The target was a eukaryotic peptidyl-prolyl cis-trans isomerase.

Target sequence: MSQVRASHLLIKHRGSRRPASRLSDNITRSKEEAIEILLGLRAKIVAGEARFEDLSVQYSDCSSGSRGGDLGPFGRGMMQKPFEDATYALQVGELSGVVDTDSGVHVILRTA

Starting nanobody sequence: EVQLVESGGGLVQAGGSLRLSCVASGIDSDVDDMAWYRQPPGNERDWVATIYKRKINYADSVKGRFTVSRDNAKNTLYLQMNSLEPEDTATYYCWDIEEFIWGQGTLVTVSS

Backbone model:
Amino acid sequence: MSQVRASHLLIKHRGSRRPASRLSDNITRSKEEAIEILLGLRAKIVAGEARFEDLSVQYSDCSSGSRGGDLGPFGRGMMQKPFEDATYALQVGELSGVVDTDSGVHVILRTA
Amino acid sequence: EVQLVESGGGLVQAGGSLRLSCVASGIDSDVDDMAWYRQPPGNERDWVATIYKRKINYADSVKGRFTVSRDNAKNTLYLQMNSLEPEDTATYYCWDIEEFIWGQGTLVTVSS
């Protein structure tokens, strides 16, 4: 009923629950380095210098990155709590700050 | 890359039982944080049960009838479904909470 739709860009680090992805078999960067990378990508999106979807294809450590980061619709209870709370706090079209979960660090774009 | 494959679905009479399996592959580490969802025909996906940080929670509609277990040696999540009712008819999916990955689903049909 209160479903949202969002895309995300995930940068994993060595402390991530599973420090491997479609982009790397072994992710060794620190959390601090992952945040720095993510903030750099976010700045490009905000400045209009790159599209969220294109950066997700290139950089996201989530399998959804191959789909521009799209996770489709979801409701409460489905996602990790920090991810859920951050998404529900966004307006449609709004881009989050850095969101930290056991998966890694994310920027979230609410699309519905 | 992590892939999830559900199996064990089928046609069963009301009051019967089924055990579903979700086999995870492409993993260098254990897959610990998982959920079961179901999608009744023509409806949205409904949460069924979650193992998260070794705690198991169930939706009220299945509590006492369904049991989640996991065999880490086989990277397999199970859903034991007892006392099945026609409203349990759905495609059942496992969901990897931390990798944001769905399986392809296994159909359960409960006849009157």

All structures and binding effects here were computed, not measured.

In the first trial, p.Asp33Glu + p.Glu99Ser gave the binder a far lower predicted affinity than the starting design. Glu99, in the binder's CDR3 loop, had formed salt bridges with target Lys12 and Arg18, while Asp33 in CDR1 had no steady partner. The variant could not be placed reliably on the target. Losing those bridges to a short, neutral serine was a plausible cause, although the two mutations were not separated.

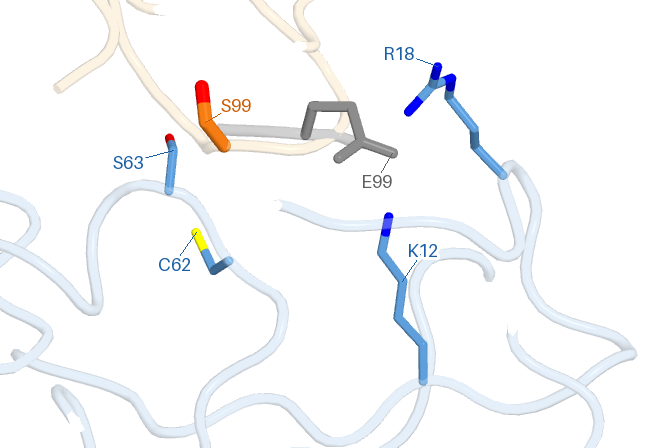
Binder p.Glu99Ser, with the old side chain in gray, the new one in orange, and target Lys12, Arg18, Cys62 and Ser63 in blue. These views use one predicted model apiece and draw its polar contacts as dashes; only those that persist from model to model count as bonds in the text.

The mutation p.Asp32Glu probably made little difference to predicted binding, and the starting design remained the running best. Either acid at this CDR1 position paired with target Arg17, suggesting room for the extra methylene. Elsewhere, binder Arg45 gained a hydrogen bond to the backbone of target Pro73, while binder Trp102 lost contact with target Met78.

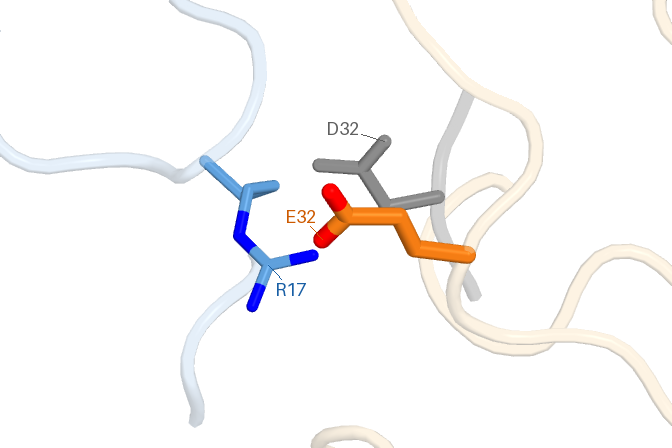
Binder p.Asp32Glu beside target Arg17.

Between the running best and p.Tyr52Met, the better predicted binder was the running best, by far. Tyr52 in CDR2 had only grazed target Gln80, and methionine found no lasting contact. Binder Ile97 also came away from Gln80, though binder Asp33 gained a salt bridge to target Arg17. The aromatic ring may have supported nearby packing, but the contacts hardly explained so large a drop.

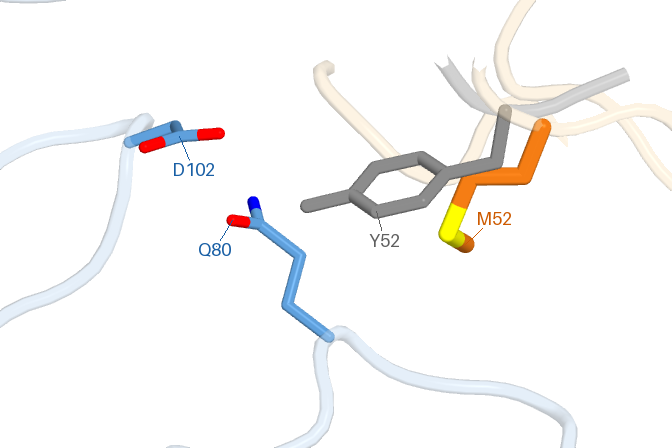
Binder p.Tyr52Met with target Gln80 and Asp102.

With p.Val31Ile, interaction with the target was predicted to be disfavoured. The CDR1 valine had brushed target Arg18, whereas the larger isoleucine made no steady contact. Binder Asp33 gained a salt bridge to target Arg17 and binder Glu98 a hydrogen bond to target Ser103, so the contacts left the decline unexplained.

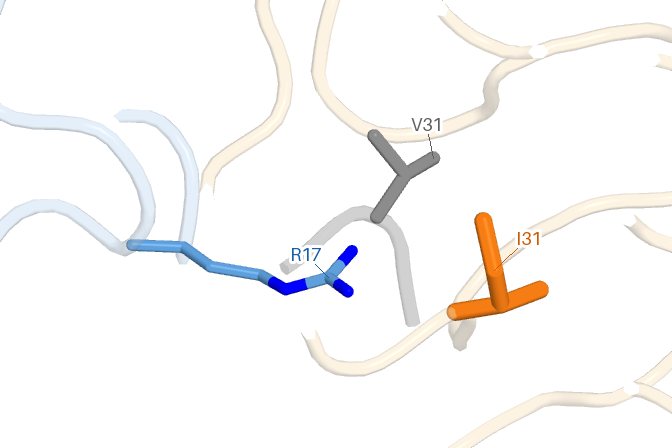
Binder p.Val31Ile near target Arg17, with the old binder overlaid on the new pose.

Introducing p.Ser29Arg + p.Ile97Val sharply reduced the computed affinity. Binder Ser29 had lightly touched target Arg18, and binder Ile97 had rested against target Gln80. No dependable pose emerged for the variant. A positive charge near Arg18 could have been repulsive, and the shorter valine could have weakened packing.

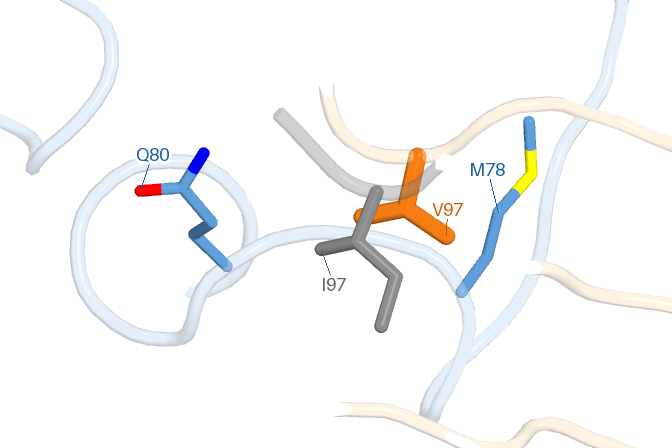
Binder p.Ile97Val with target Met78 and Gln80.

The pair p.Lys53Arg + p.Asp96Ala was predicted to impair binding severely. Binder Lys53 had formed a salt bridge with target Asp102, but the arginine lay against target Arg17 instead, bringing like charges together. Alanine gave up the bridge from binder Asp96 to target Arg18, and binder Glu98 lost its bridge to Arg17. New polar contacts elsewhere apparently could not make up for the disrupted charge pairing.

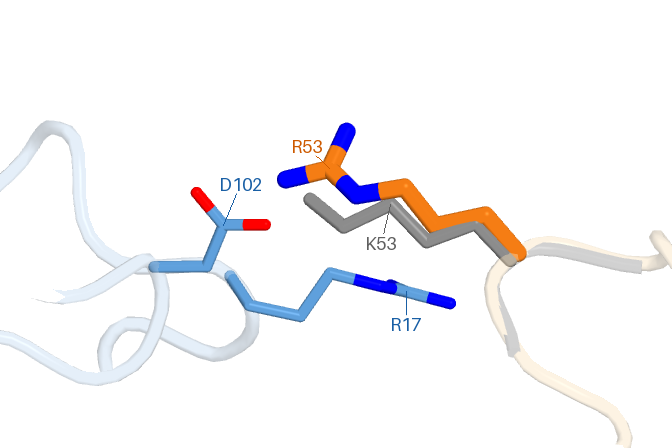
Binder p.Lys53Arg with target Arg17 and Asp102, the old binder overlaid on the new pose.

Of the running best and p.Asp30Val + p.Glu98Ile, the better predicted binder was the variant, and both mutations were carried forward. Binder Glu98 had paired with target Arg17, but also sat near the negative charge of target Asp102. Isoleucine removed that conflict, kept the backbone hydrogen bond to target Ser103, and nestled against target Arg17, Arg18 and Ser103. Binder Val30 leaned on Arg18, which aspartate had only skimmed. Arginine has a hydrocarbon stem beneath its charged tip, which may explain why nonpolar residues suited this patch. Binder Asp33 also gained a salt bridge to Arg17, and binder Ile97 a backbone hydrogen bond to target Gln80.

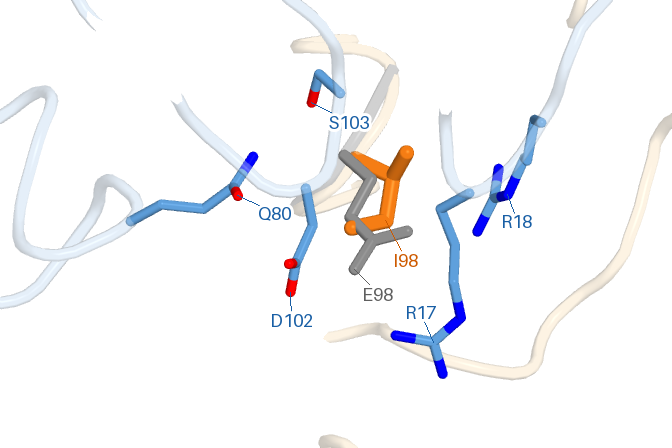
Binder p.Glu98Ile among target Arg17, Arg18, Gln80, Asp102 and Ser103.

Under p.Asp28Asn + p.Phe100Trp, the modelled interaction was less favourable than in the new running best. Binder Phe100 had occupied a pocket lined by target His8, Cys62, Leu71, Met79, Phe83 and His106. Tryptophan kept those neighbours and reached target Gln80 and Ser103, while binder Asn28 added a hydrogen bond to the backbone of target Ala20. However, binder Trp95 lost its packing against target Met78. The larger ring may have disturbed the surrounding fit despite the added contacts.

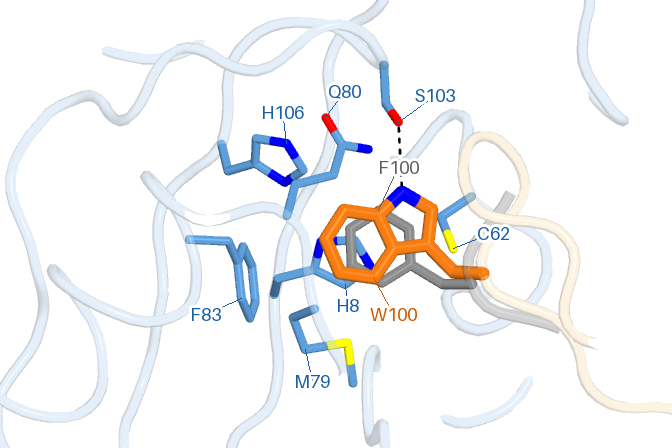
Binder p.Phe100Trp among target His8, Cys62, Met79, Gln80, Phe83, Ser103 and His106.

Introduced together, p.Asp33Lys + p.Trp95Phe lowered the predicted affinity. Lysine turned a salt bridge with target Arg17 into a meeting of positive charges. Binder Trp95 had touched target Met78 and Met79 and hydrogen-bonded to the Met78 backbone. Phenylalanine, which lacks the indole NH, kept only Met79, although binder Tyr37 picked up a bond to that backbone. Either mutation could have been responsible.

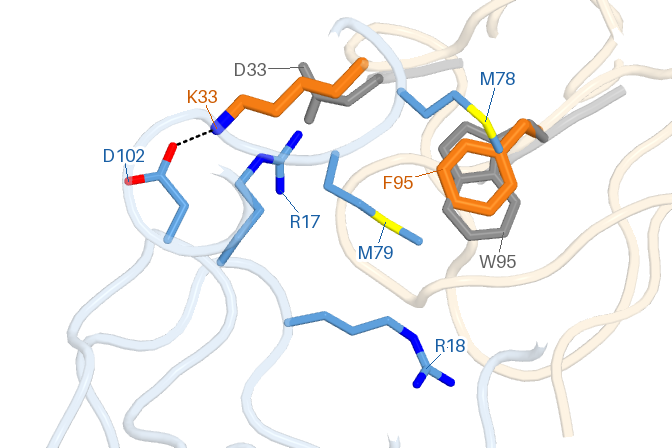
Binder p.Asp33Lys + p.Trp95Phe with target Arg17, Arg18, Met78, Met79 and Asp102.

The combination p.Ile98His + p.Glu99Gln probably impaired binding, according to the prediction. Histidine stayed against target Arg17 and Arg18 and hydrogen-bonded to target Ser103, but isoleucine's backbone bond to that serine was gone. Glutamine traded the salt bridge with target Lys12 for a hydrogen bond to target Ser63. Acids in the binder's CDR1 formed new bridges to Lys12 and Arg18, seemingly without repaying the losses in CDR3.

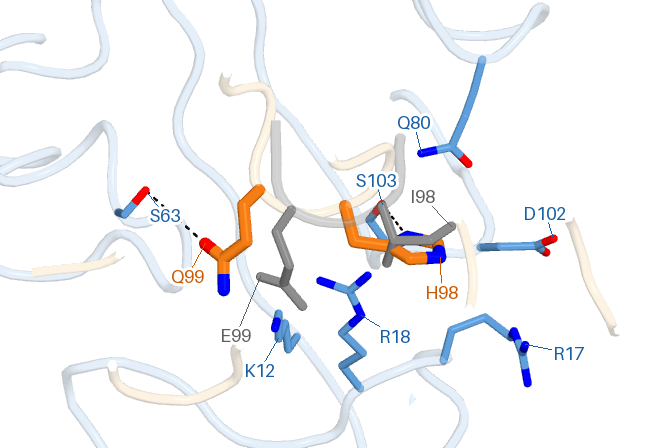
Binder p.Ile98His + p.Glu99Gln with target Lys12, Arg17, Arg18, Ser63, Asp102 and Ser103.

Set against p.Ile98Trp, the running best was much the better predicted binder. Tryptophan retained the contacts with target Arg17 and Arg18 and the backbone bond to target Ser103, but lay against target Gln80 and Asp102 instead of Ser103. As the only mutation, it suggested that this site suited a compact aliphatic side chain better than a broad ring system.

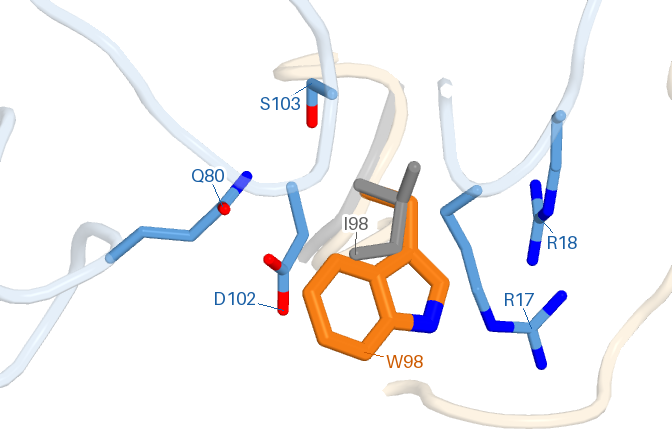
Binder p.Ile98Trp among target Arg17, Arg18, Gln80, Asp102 and Ser103.

With p.Glu99Gly + p.Phe100Lys, binding was expected to be strongly disfavoured, and the variant had no trustworthy pose. Glycine removed the acid that had paired with target Lys12, while lysine offered a charge to the largely nonpolar pocket around target Leu71, Met79 and Phe83. Both changes were plausibly costly.

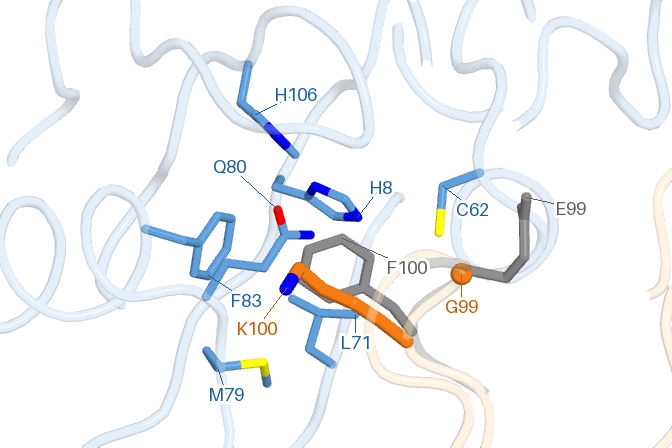
Binder p.Glu99Gly + p.Phe100Lys laid onto the earlier pose, with target His8, Cys62, Leu71, Met79, Phe83 and His106.

Introducing p.Glu99Tyr + p.Phe100Trp gave a much weaker computed affinity, again without a reliable placement. Two bulkier rings replaced the binder's partner for target Lys12 and its pocket-filling phenylalanine. Trp100 had still docked in an earlier variant that retained Glu99, which cast suspicion on the tyrosine or on the combination.

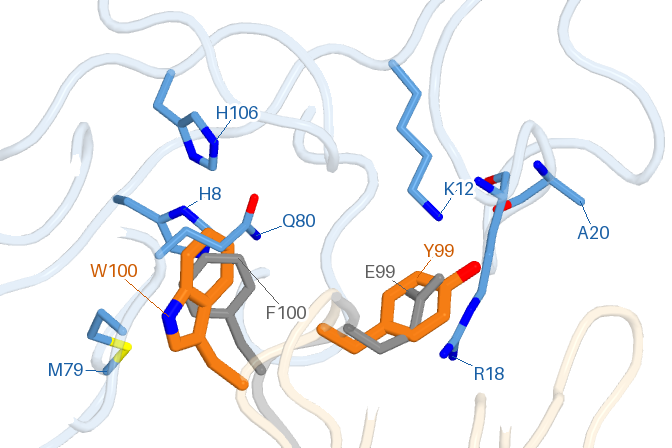
Binder p.Glu99Tyr + p.Phe100Trp laid onto the earlier pose, with target His8, Lys12, Arg18, Met79 and His106.

On its own, p.Tyr52Trp probably left modelled binding about the same, and it was not kept. The CDR2 tyrosine had hydrogen-bonded to target Asp102 in the running best, whereas tryptophan rested on target Gln80. This looked like an even exchange of a polar contact for packing.

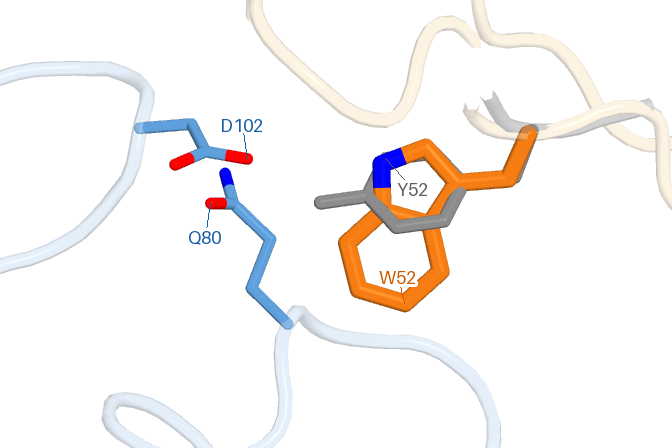
Binder p.Tyr52Trp with target Gln80 and Asp102.

Between the running best and p.Asp28Glu + p.Glu99Tyr, the prediction strongly preferred the running best. Binder residue 28 shifted from target Arg18 to target Ala20. Binder Tyr99 still lay along Arg18 but could not form the salt bridge to target Lys12, suggesting that packing there was no substitute for charge.

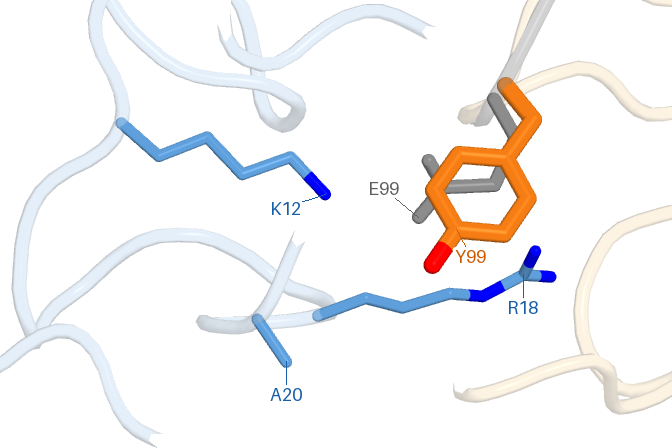
Binder p.Glu99Tyr with target Lys12, Arg18 and Ala20.

Under p.Ile27Val, the predicted interaction was essentially unaffected, and the running best stood. The CDR1 isoleucine had made glancing contact with target Ala20 and Asp25, and valine settled against Asp25. One methyl group seemed to matter little here.

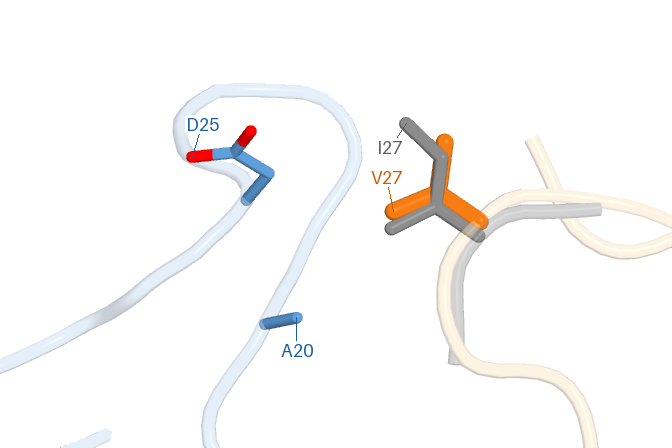
Binder p.Ile27Val near target Ala20 and Asp25.

Introduced into the binder, p.Val30Asp + p.Tyr52Trp improved the predicted affinity and became the running best. The restored Asp30 gave up valine's contact with target Arg18 and had no steady partner, while Trp52 again swapped the bond to target Asp102 for packing against target Gln80. Binder Ile27 now touched Arg18, and binder Asp32 made a backbone hydrogen bond to it. Since Trp52 alone had been neutral, the gain appeared to need Asp30, perhaps through a resettling of CDR1. Whether it also needed Trp52 was not tested.

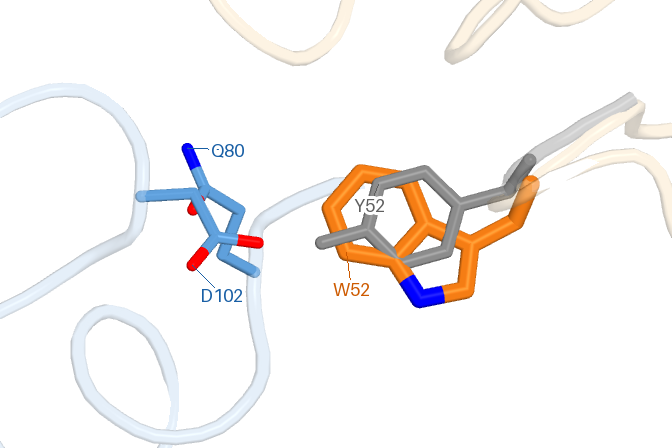
Binder p.Tyr52Trp beside target Gln80 and Asp102.

The mutation p.Asp28Phe was predicted to improve binding and was carried forward. Binder Asp28 had no steady contact in the running best, whereas phenylalanine spread across target Arg18, Pro19 and Ala20. An arginine stem, a proline ring and an alanine methyl plausibly made a good seat for an aromatic ring. Binder Ile27 and Asp32 lost their recent contacts with Arg18, but binder Asp30 gained salt bridges to target Arg17 and Arg18.

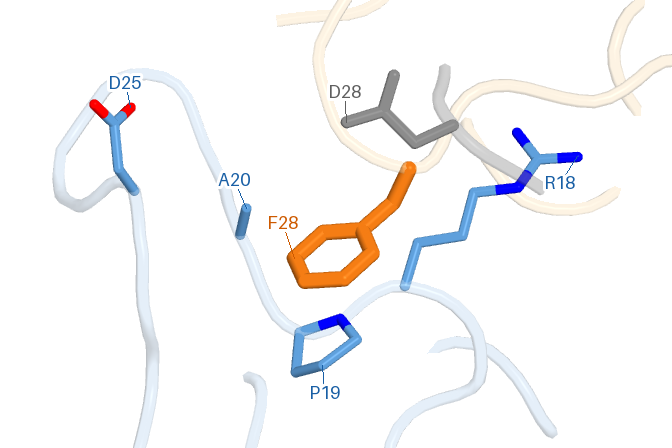
Binder p.Asp28Phe with target Arg18, Pro19, Ala20 and Asp25.

Of the running best and p.Phe28Asp + p.Ile98Glu, the running best was by far the stronger predicted binder. Restoring these starting residues removed the ring from target Arg18, Pro19 and Ala20 and put an acid back beside target Asp102. Binder Asp30 lost its salt bridges too, and extra hydrogen bonds from binder Glu98 to target Ser103 apparently did not compensate. The drop exceeded the earlier gain from Phe28, suggesting that Ile98 also mattered.

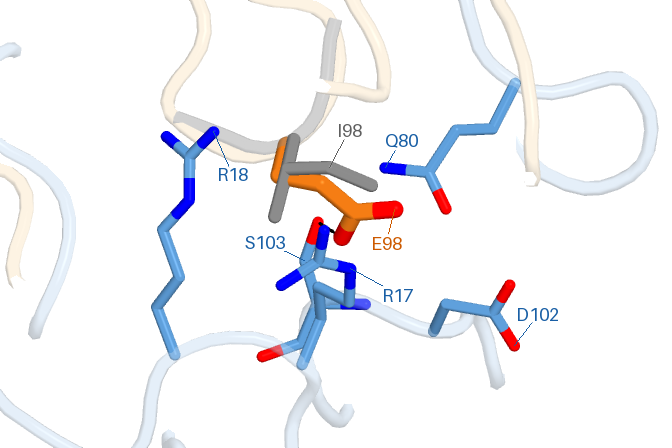
Binder p.Ile98Glu among target Arg17, Arg18, Gln80, Asp102 and Ser103.

The best design overall carried p.Asp28Phe + p.Tyr52Trp + p.Glu98Ile. It was predicted to bind far better than the starting nanobody, with a confidently modelled interface.

Final sequence: EVQLVESGGGLVQAGGSLRLSCVASGIFSDVDDMAWYRQPPGNERDWVATIWKRKINYADSVKGRFTVSRDNAKNTLYLQMNSLEPEDTATYYCWDIIEFIWGQGTLVTVSS

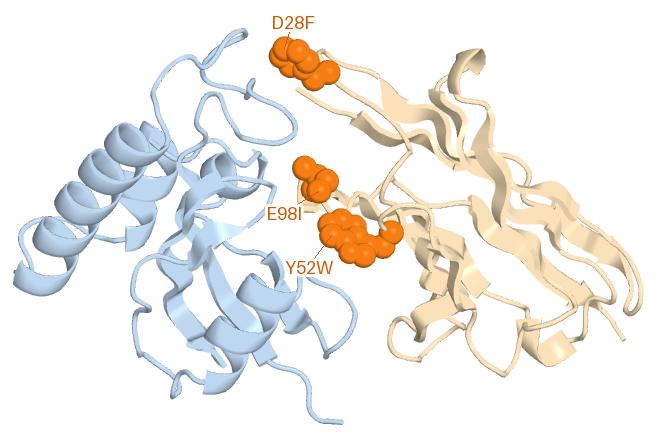
The whole final complex, with the target in pale blue, the binder in pale orange and the side chains that differ from the start as orange spheres.

The predictions favoured a binder anchored by CDR3, with Phe100 in the target's largely nonpolar pocket, Trp95 against target Met78 and Met79, and a compact, nonpolar Ile98 beside target Arg17, Arg18 and Ser103. Around that core they favoured complementary charges: binder Glu99 for target Lys12 and Arg18, binder aspartates at 30, 32, 33 and 96 for target Arg17 and Arg18, and binder Lys53 for target Asp102. The binder's other aromatic rings completed the surface, with Phe28 over target Arg18 to Ala20, tryptophan or tyrosine at 52 near target Gln80, and framework Tyr37 and Trp102 on target Met78.

The clearest things to avoid in the binder, from single mutations, were tryptophan at 98, methionine at 52 and isoleucine at 31. Paired mutations, where blame was less certain, also argued against positive charges near the target's arginines, an acid at 98, and replacing Trp95 or Phe100. Every variant that gave up Glu99 was predicted to bind worse.